# Shaping a minibinder against a DUF4878 protein

The surface we are covering belongs to a DUF4878 domain-containing protein from Bacteroidota. It combines a patch of methionine, leucine and phenylalanine side chains with a border of polar and charged groups, many of them on loops. Our 72-residue minibinder lays its first helix across this patch, with its third helix alongside. Every structure and every effect on binding here is computed, and none is measured.

The target sequence: MKKNNLILLVFTLLIITSCTAQNDDKSQIQEVLTKFCKAGDENDTKELATCLDDNYRIVMNRLFGSTEVSIMDKAVYLDKIKAKEFGGDSRTLTIENIILNGTTASAKVVLKGTKSSFISLITLVQDAQGYWKLIGDMPIVQ

The starting binder: DDDDDDDDEESRRSRAAAVFFLALRFQRAISDGGSEPEVRRAFEKLMKATKDPGMQRWARQAYDEFMESRSQ

Predicted complex (target, then binder):
Amino acid sequence: MKKNNLILLVFTLLIITSCTAQNDDKSQIQEVLTKFCKAGDENDTKELATCLDDNYRIVMNRLFGSTEVSIMDKAVYLDKIKAKEFGGDSRTLTIENIILNGTTASAKVVLKGTKSSFISLITLVQDAQGYWKLIGDMPIVQ
Amino acid sequence: DDDDDDDDEESRRSRAAAVFFLALRFQRAISDGGSEPEVRRAFEKLMKATKDPGMQRWARQAYDEFMESRSQ
């Protein structure tokens, strides 16, 4: 094999590998978002916790006529799911966009439940083991 | 003193979560076409829990619209 052909072959393989790795990250994010939605609907706090970074929080900006920003930490959110005060719906998840930024990402999602819909801007981080976790949610009701 | 501030902040976040839950339940009661007593109970619980004047105005308007729709 000529030297120039070998160099071209190696370059082509690197391009293909990069595209495959990026698609794998988006697929993993779709999986964790799907798991997050299902676990919340089932009030499965063990499974739900596996989707969330330890620093996960929900930022509620001016919801329901409020004039303020309110923050709900992971522990409080999981307690509300366990108590069945949140969750227990049958939601359809639509992922409208995923933007990768290295080991961080954002996603715009629609969570359409039986009685209400949320449009959320979700932020995600990849942990040191390579798993994607939700770290933030900024929902709007509608 | 930091411990006292942390306790106050955690209590504030817990109240915010409770108020958010009550607001969601109130909105769902209306959207489900709930009975007048069910919607009234959800409204009253929310109004007792929230100190936010904007949320109080929102809830009052939504409740008044619900009651008007029932009278027609």

Each mutant is built from the incumbent, the best design so far, and compared with it. Substitutions always refer to the binder.

## 1. A23S/L24F/S31T

We begin on the first helix, where A23 rests on the target's F64, L24 lies against F64 and F118, and S31 has no lasting partner. The mutant ranks worse. F24 adds the target's F86, but the binder's F20 shifts away from L63 and F118 toward M72. The bulkier ring may crowd its neighbour, though we cannot separate the three substitutions.

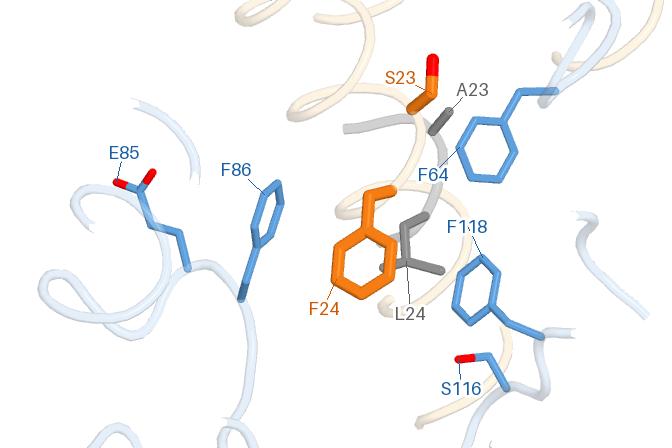
L24F and A23S near the target's F64, F86 and F118, with old side chains gray, new ones orange and target residues blue. Throughout, dashed lines are the polar contacts of just the one model drawn; the text counts only contacts that most of the models share.

## 2. M55N

On the third helix, M55 touches the target's F64 and S66 and shares a backbone hydrogen bond with G65. With asparagine here, the ranking is about the same. N55 hydrogen-bonds to the target backbone at L63 and F64, which perhaps offsets the lost nonpolar contact. We keep methionine.

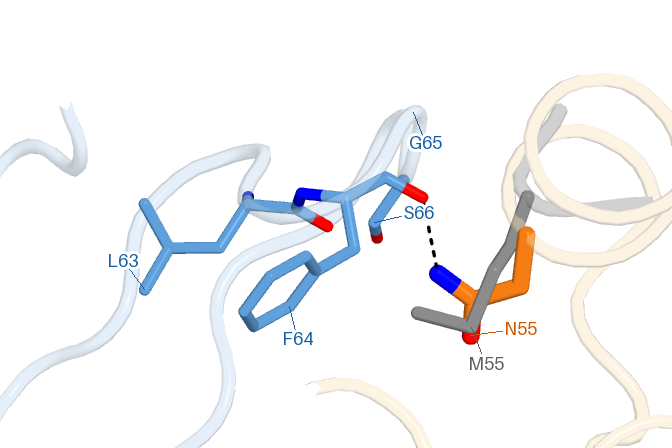
M55N beside the target's L63, F64, G65 and S66.

## 3. D32L

The binder's D32 forms a salt bridge with the target's K115. Replacing it with leucine leaves the ranking essentially unchanged. L32 only grazes the target's T114, so the bridge seems to contribute little, as is common for charge pairs exposed to water.

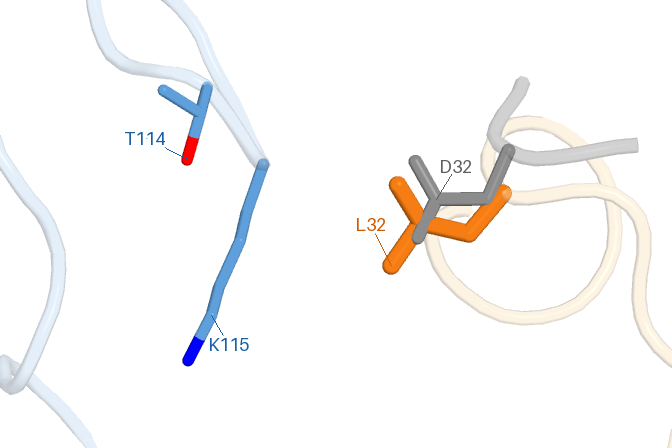
D32L with the target's T114 and K115.

## 4. R28L

One helical turn earlier, R28 leans on the same target lysine, K115. Leucine ranks lower, even though it touches both K115 and S116. A purely nonpolar side chain may be a poor partner for this polar loop.

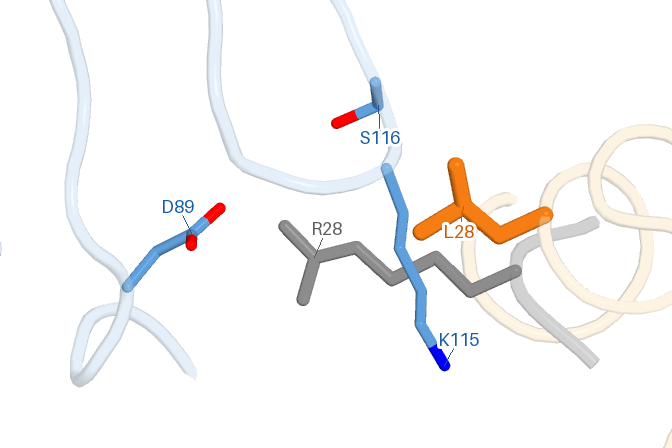
R28L near the target's D89, K115 and S116.

## 5. A17Y

A17, on the first helix, sits against the target's M72 and K80. With tyrosine, the modelled interface deteriorates sharply, and the binder can no longer be placed with confidence. Most likely, a space that accepts a methyl group has no room for a ring.

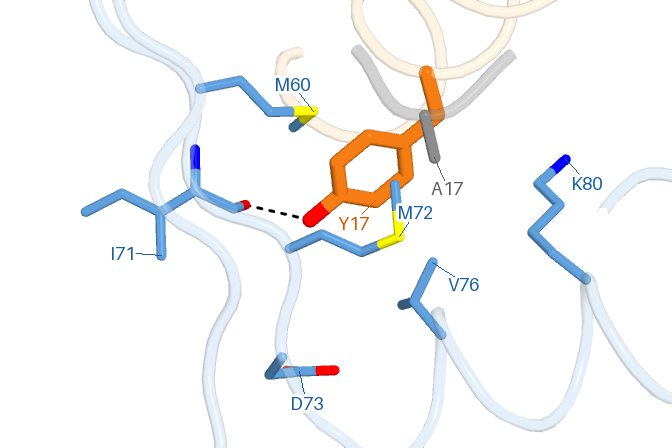
A17Y among the target's M60, M72, V76 and K80.

## 6. D32E/M55Y/W58N

This mutant changes D32, the partner of the target's K115, together with M55 and W58, which both lie along the target's F64 and G65. It ranks far worse and yields no reliable binding mode. Since positions 32 and 55 have each tolerated a change, losing tryptophan's broad face is a natural suspect, but tyrosine at 55 could also be responsible.

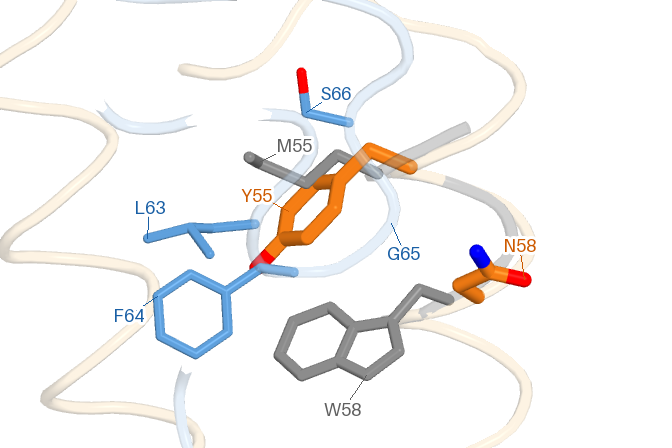
M55Y and W58N, laid onto the earlier design's pose, by the target's L63, F64, G65 and S66.

## 7. A16Q/L24V/G54Y

Here A16 brushes the target's S70, L24 meets F64 and F118, and G54 skims the loop from G65 to T67. The combination ranks lower. Q16 gains hydrogen bonds to the target's E68 and V69 backbone, and Y54 reaches T67. However, the shorter V24 loses F118, and the binder's R13 loses its salt bridge to D73. Those losses may outweigh the gains.

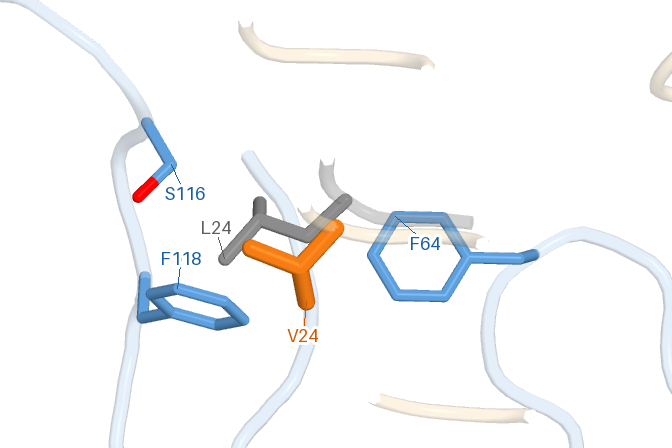
L24V with the target's F64, S116 and F118.

## 8. D52H

D52, in the loop before the third helix, hydrogen-bonds to the target's S66 and the backbone of T67, close to the like-charged E68. Histidine ranks far lower, leaving the binder's position uncertain. Aspartate's compact, hydrogen-bond-accepting carboxylate probably matters more than any repulsion from E68.

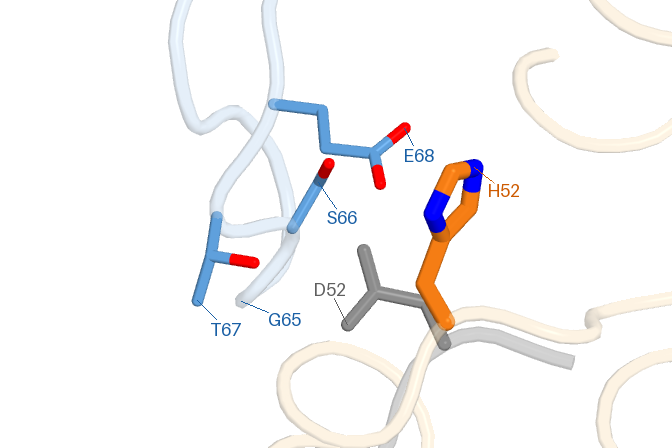
D52H beside the target's S66, T67 and E68.

## 9. D7N/R13L/L46V

Of these binder residues, only R13 engages the target steadily, through its salt bridge with D73. The modelled interface deteriorates. L13 touches the target's I71 and D73 but offers the carboxylate no polar partner. That may be the cost, although N7 and V46, which stay off the interface, could affect the binder itself.

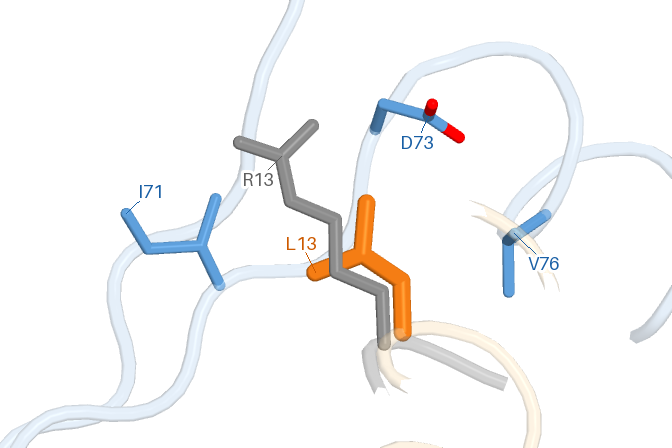
R13L near the target's I71, D73 and V76.

## 10. A18W/F20K/F21V

Now we reach the middle of the first helix. A18 just brushes the target's K80, F20 nestles among M60, L63, F64, F86 and F118, and F21 covers E85 and F86. This mutant ranks much worse, with no dependable placement. Burying a lysine charge in that oily patch is a plausible cause, but the other substitutions may share the blame.

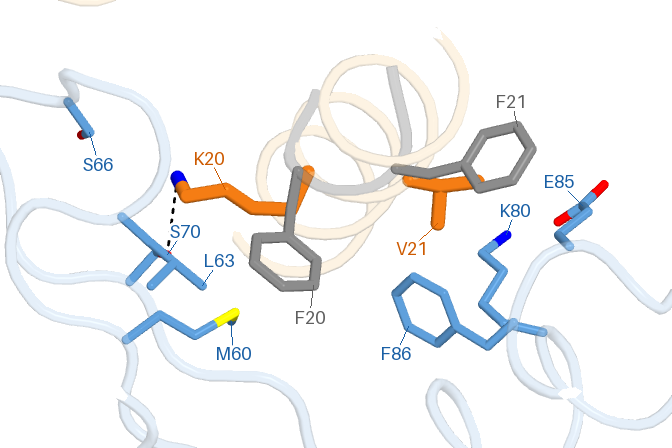
F20K and F21V with the target's M60, L63, E85 and F86.

## 11. D32A

We return to D32 and its salt bridge with the target's K115, this time trying alanine. The ranking hardly moves. A32 makes no lasting contact, which, together with the leucine result, suggests that the bridge is dispensable. The incumbent is still the starting design.

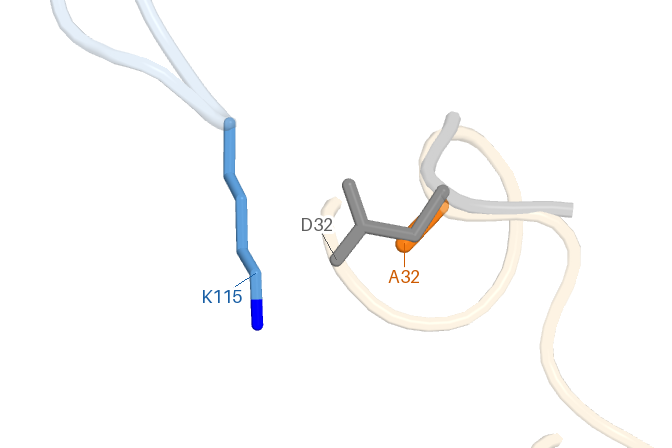
D32A and the target's K115.

## 12. A17E

A17, tucked against the target's M72 and K80, now becomes glutamate, which could in principle pair with the lysine. The result ranks far worse, and no trustworthy complex emerges. Tyrosine and glutamate differ greatly in chemistry, yet both are larger than alanine, so lack of space is the simplest explanation.

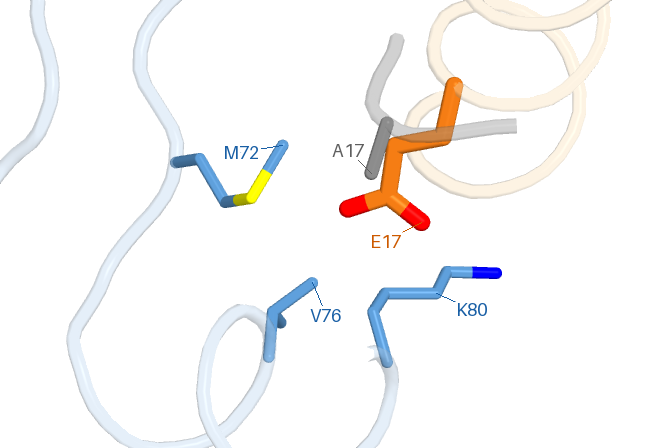
A17E with the target's M72, V76 and K80.

## 13. F20V/F21Y/R28K

These substitutions alter F20 in the hydrophobic patch, F21 over the target's E85 and F86, and R28 at K115. Together they rank worse. V20 keeps only M60, Y21 keeps only F86, and K28 has no steady partner. Contact thins at every altered position, and valine looks too short to fill the patch.

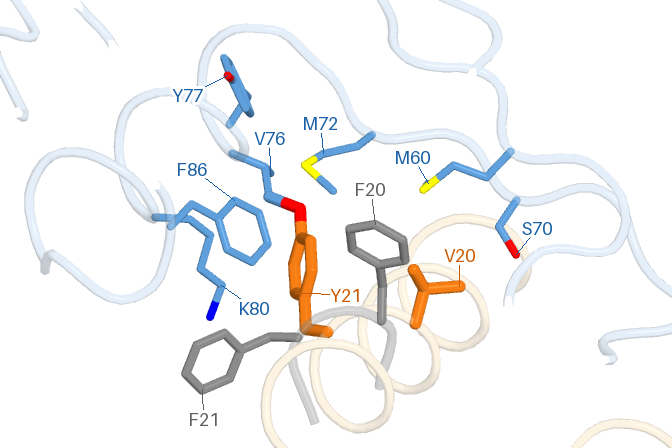
F20V and F21Y near the target's M60, M72, K80 and F86.

## 14. R13Y

This time R13, the salt-bridge partner of the target's D73, changes alone. The modelled interface improves, and the mutant becomes the incumbent. Y13 spreads across the target's I71, M72, D73 and V76. Covering this partly nonpolar surface appears to be worth more than the charge pair.

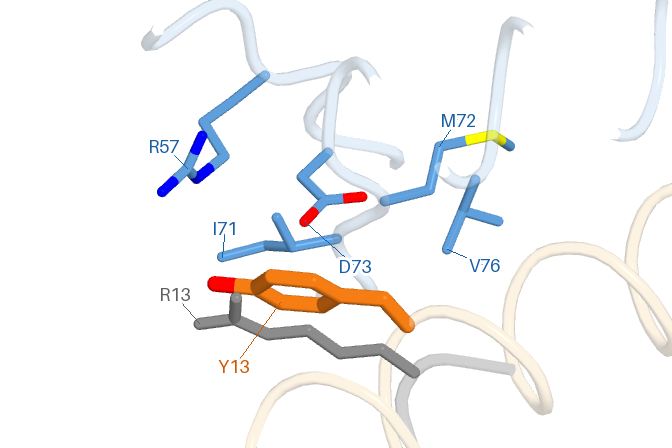
R13Y with the target's I71, M72, D73 and V76.

## 15. R28Q/M55D/Q61E

In the new incumbent, R28 hydrogen-bonds to the target backbone at T114 and K115, M55 rests on F64, and Q61 has no regular contact. The mutant ranks far lower. Q28 still touches K115 but lacks the hydrogen bonds, while D55 leaves F64 for S66 and bonds to its backbone. A charge beside the hydrophobic patch may be costly, though the contacts do not clearly explain so large a drop.

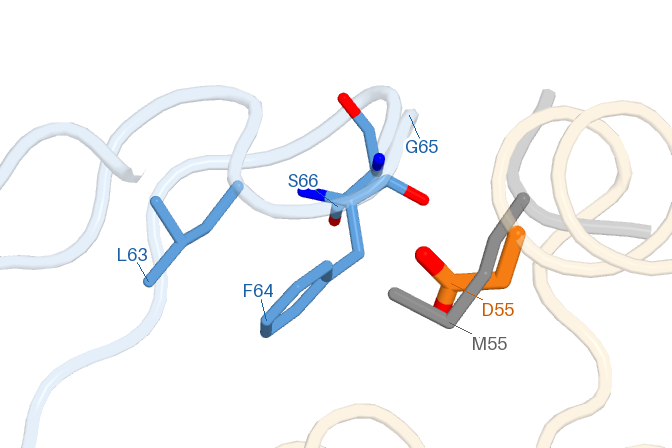
M55D beside the target's L63, F64, G65 and S66.

## 16. R57E

The binder's R57 sits on the third helix without a steady target contact. Reversing its charge gives about the same ranking. E57 finds no partner either, consistent with a position outside the interface, and arginine stays.

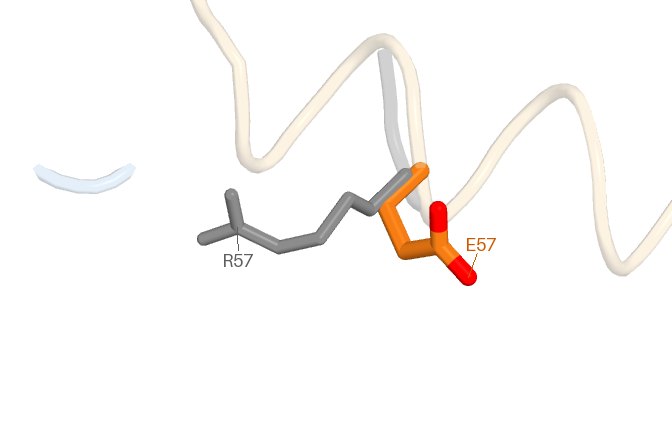
R57E, with no target residue close enough to be drawn.

## 17. Y13Q/F21A/R28E

Along the first helix, Y13 covers the target's I71, M72, D73 and V76, F21 lies on E85 and F86, and R28 holds the backbone of T114 and K115. This mutant ranks higher and takes over as the incumbent.

Q13 preserves tyrosine's contacts and adds hydrogen bonds to the side chain and backbone of the target's D73. A21, despite its size, still touches E85 and F86. E28 lies against K115 and hydrogen-bonds to S116, although the like-charged D89 is near. Elsewhere, the binder's S14 gains hydrogen bonds to K80, F20 exchanges F86 and F118 for S70, and M55 leaves F64. The helix seems to settle into a better polar fit, but this comparison cannot divide the credit.

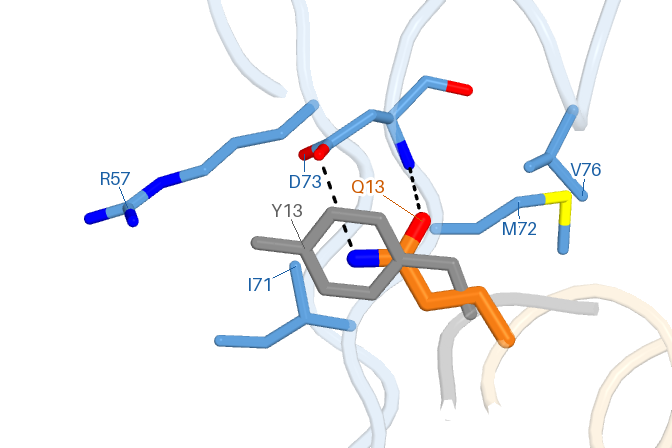
Y13Q with the target's I71, M72, D73 and V76.

## 18. E28R

Next, E28, which meets the target's K115 and S116, reverts to arginine while Q13 and A21 remain. The modelled interface deteriorates. R28 touches only K115, and the hydrogen bonds from the binder's S14 to K80 and R25 to the E85 backbone also vanish. So glutamate does help in this background, probably by bonding to S116 and complementing the lysine's charge.

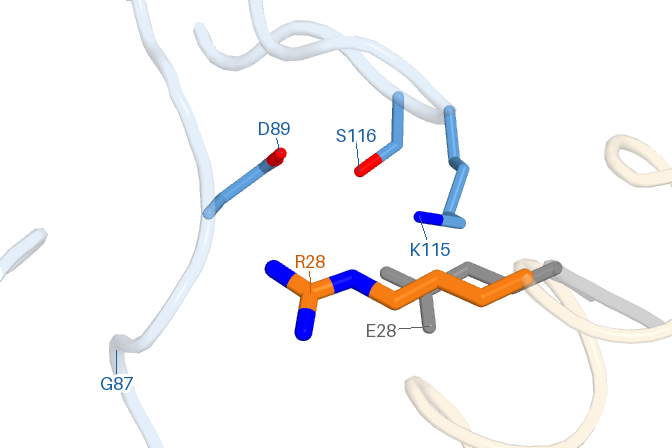
E28R near the target's D89, K115 and S116.

## 19. A16G/F20Y/E28D

In the incumbent, A16 has no steady partner, F20 contacts the target's M60, L63, F64 and S70, and E28 engages K115 and S116. The mutant ranks about level, so the incumbent stays. Y20 gives up L63 and F64 but hydrogen-bonds to S70. D28 retains the bond to S116, and the binder's Q27 gains one there too. New polar contacts may balance the lost packing.

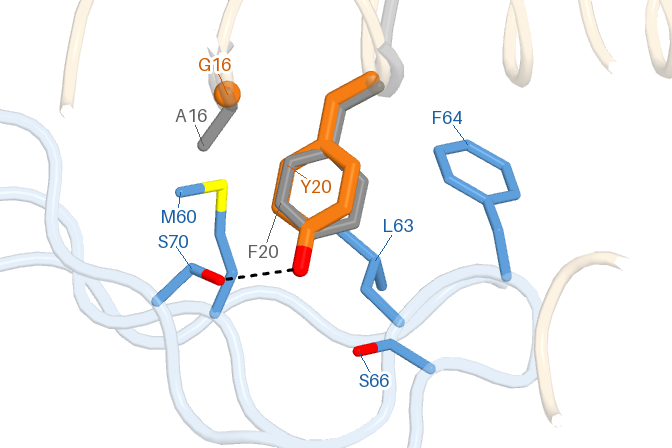
F20Y and A16G with the target's M60, L63, F64 and S70.

## What this target wants

The best design is mutant 17, which differs from the start by R13Q/F21A/R28E. It ranks far better than the starting binder, and its interface is predicted with confidence.

The final sequence: DDDDDDDDEESRQSRAAAVFALALRFQEAISDGGSEPEVRRAFEKLMKATKDPGMQRWARQAYDEFMESRSQ

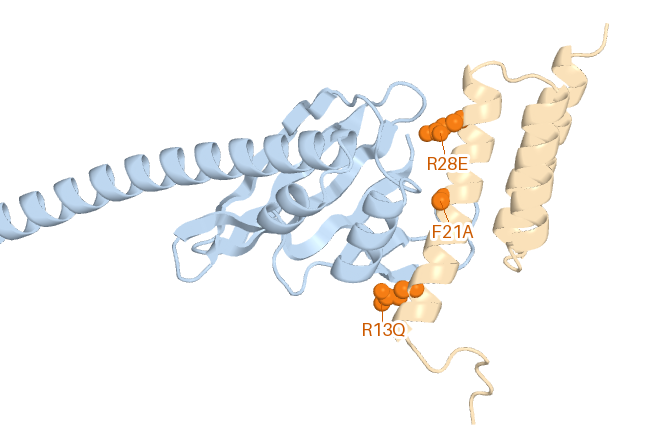
The final complex, with the target pale blue, the binder pale orange and side chains that differ from the start as orange spheres.

At the centre, the predictions favor a small alanine at binder position 17, against the target's M72 and K80, and an aromatic ring at 20, over M60. They also support keeping L24 and W58 against the target's F64, although those positions changed only alongside others. Position 21 can be as small as alanine, at least in the final combination.

Around that centre, they favor well-placed polar groups. Position 13 suits glutamine or tyrosine, which cover the target's I71, M72, D73 and V76. Position 28 suits glutamate facing K115 and S116, with aspartate a possible alternative, and position 52 suits aspartate beside S66 and T67. Positions 32 and 57 appear forgiving, and 55 accepts asparagine.

The predictions argue against enlarging A17, putting histidine at 52 or leucine at 28 and, less certainly, making position 20 short or charged. Nor do they favor keeping a salt bridge for its own sake: the final design has neither of those it started with.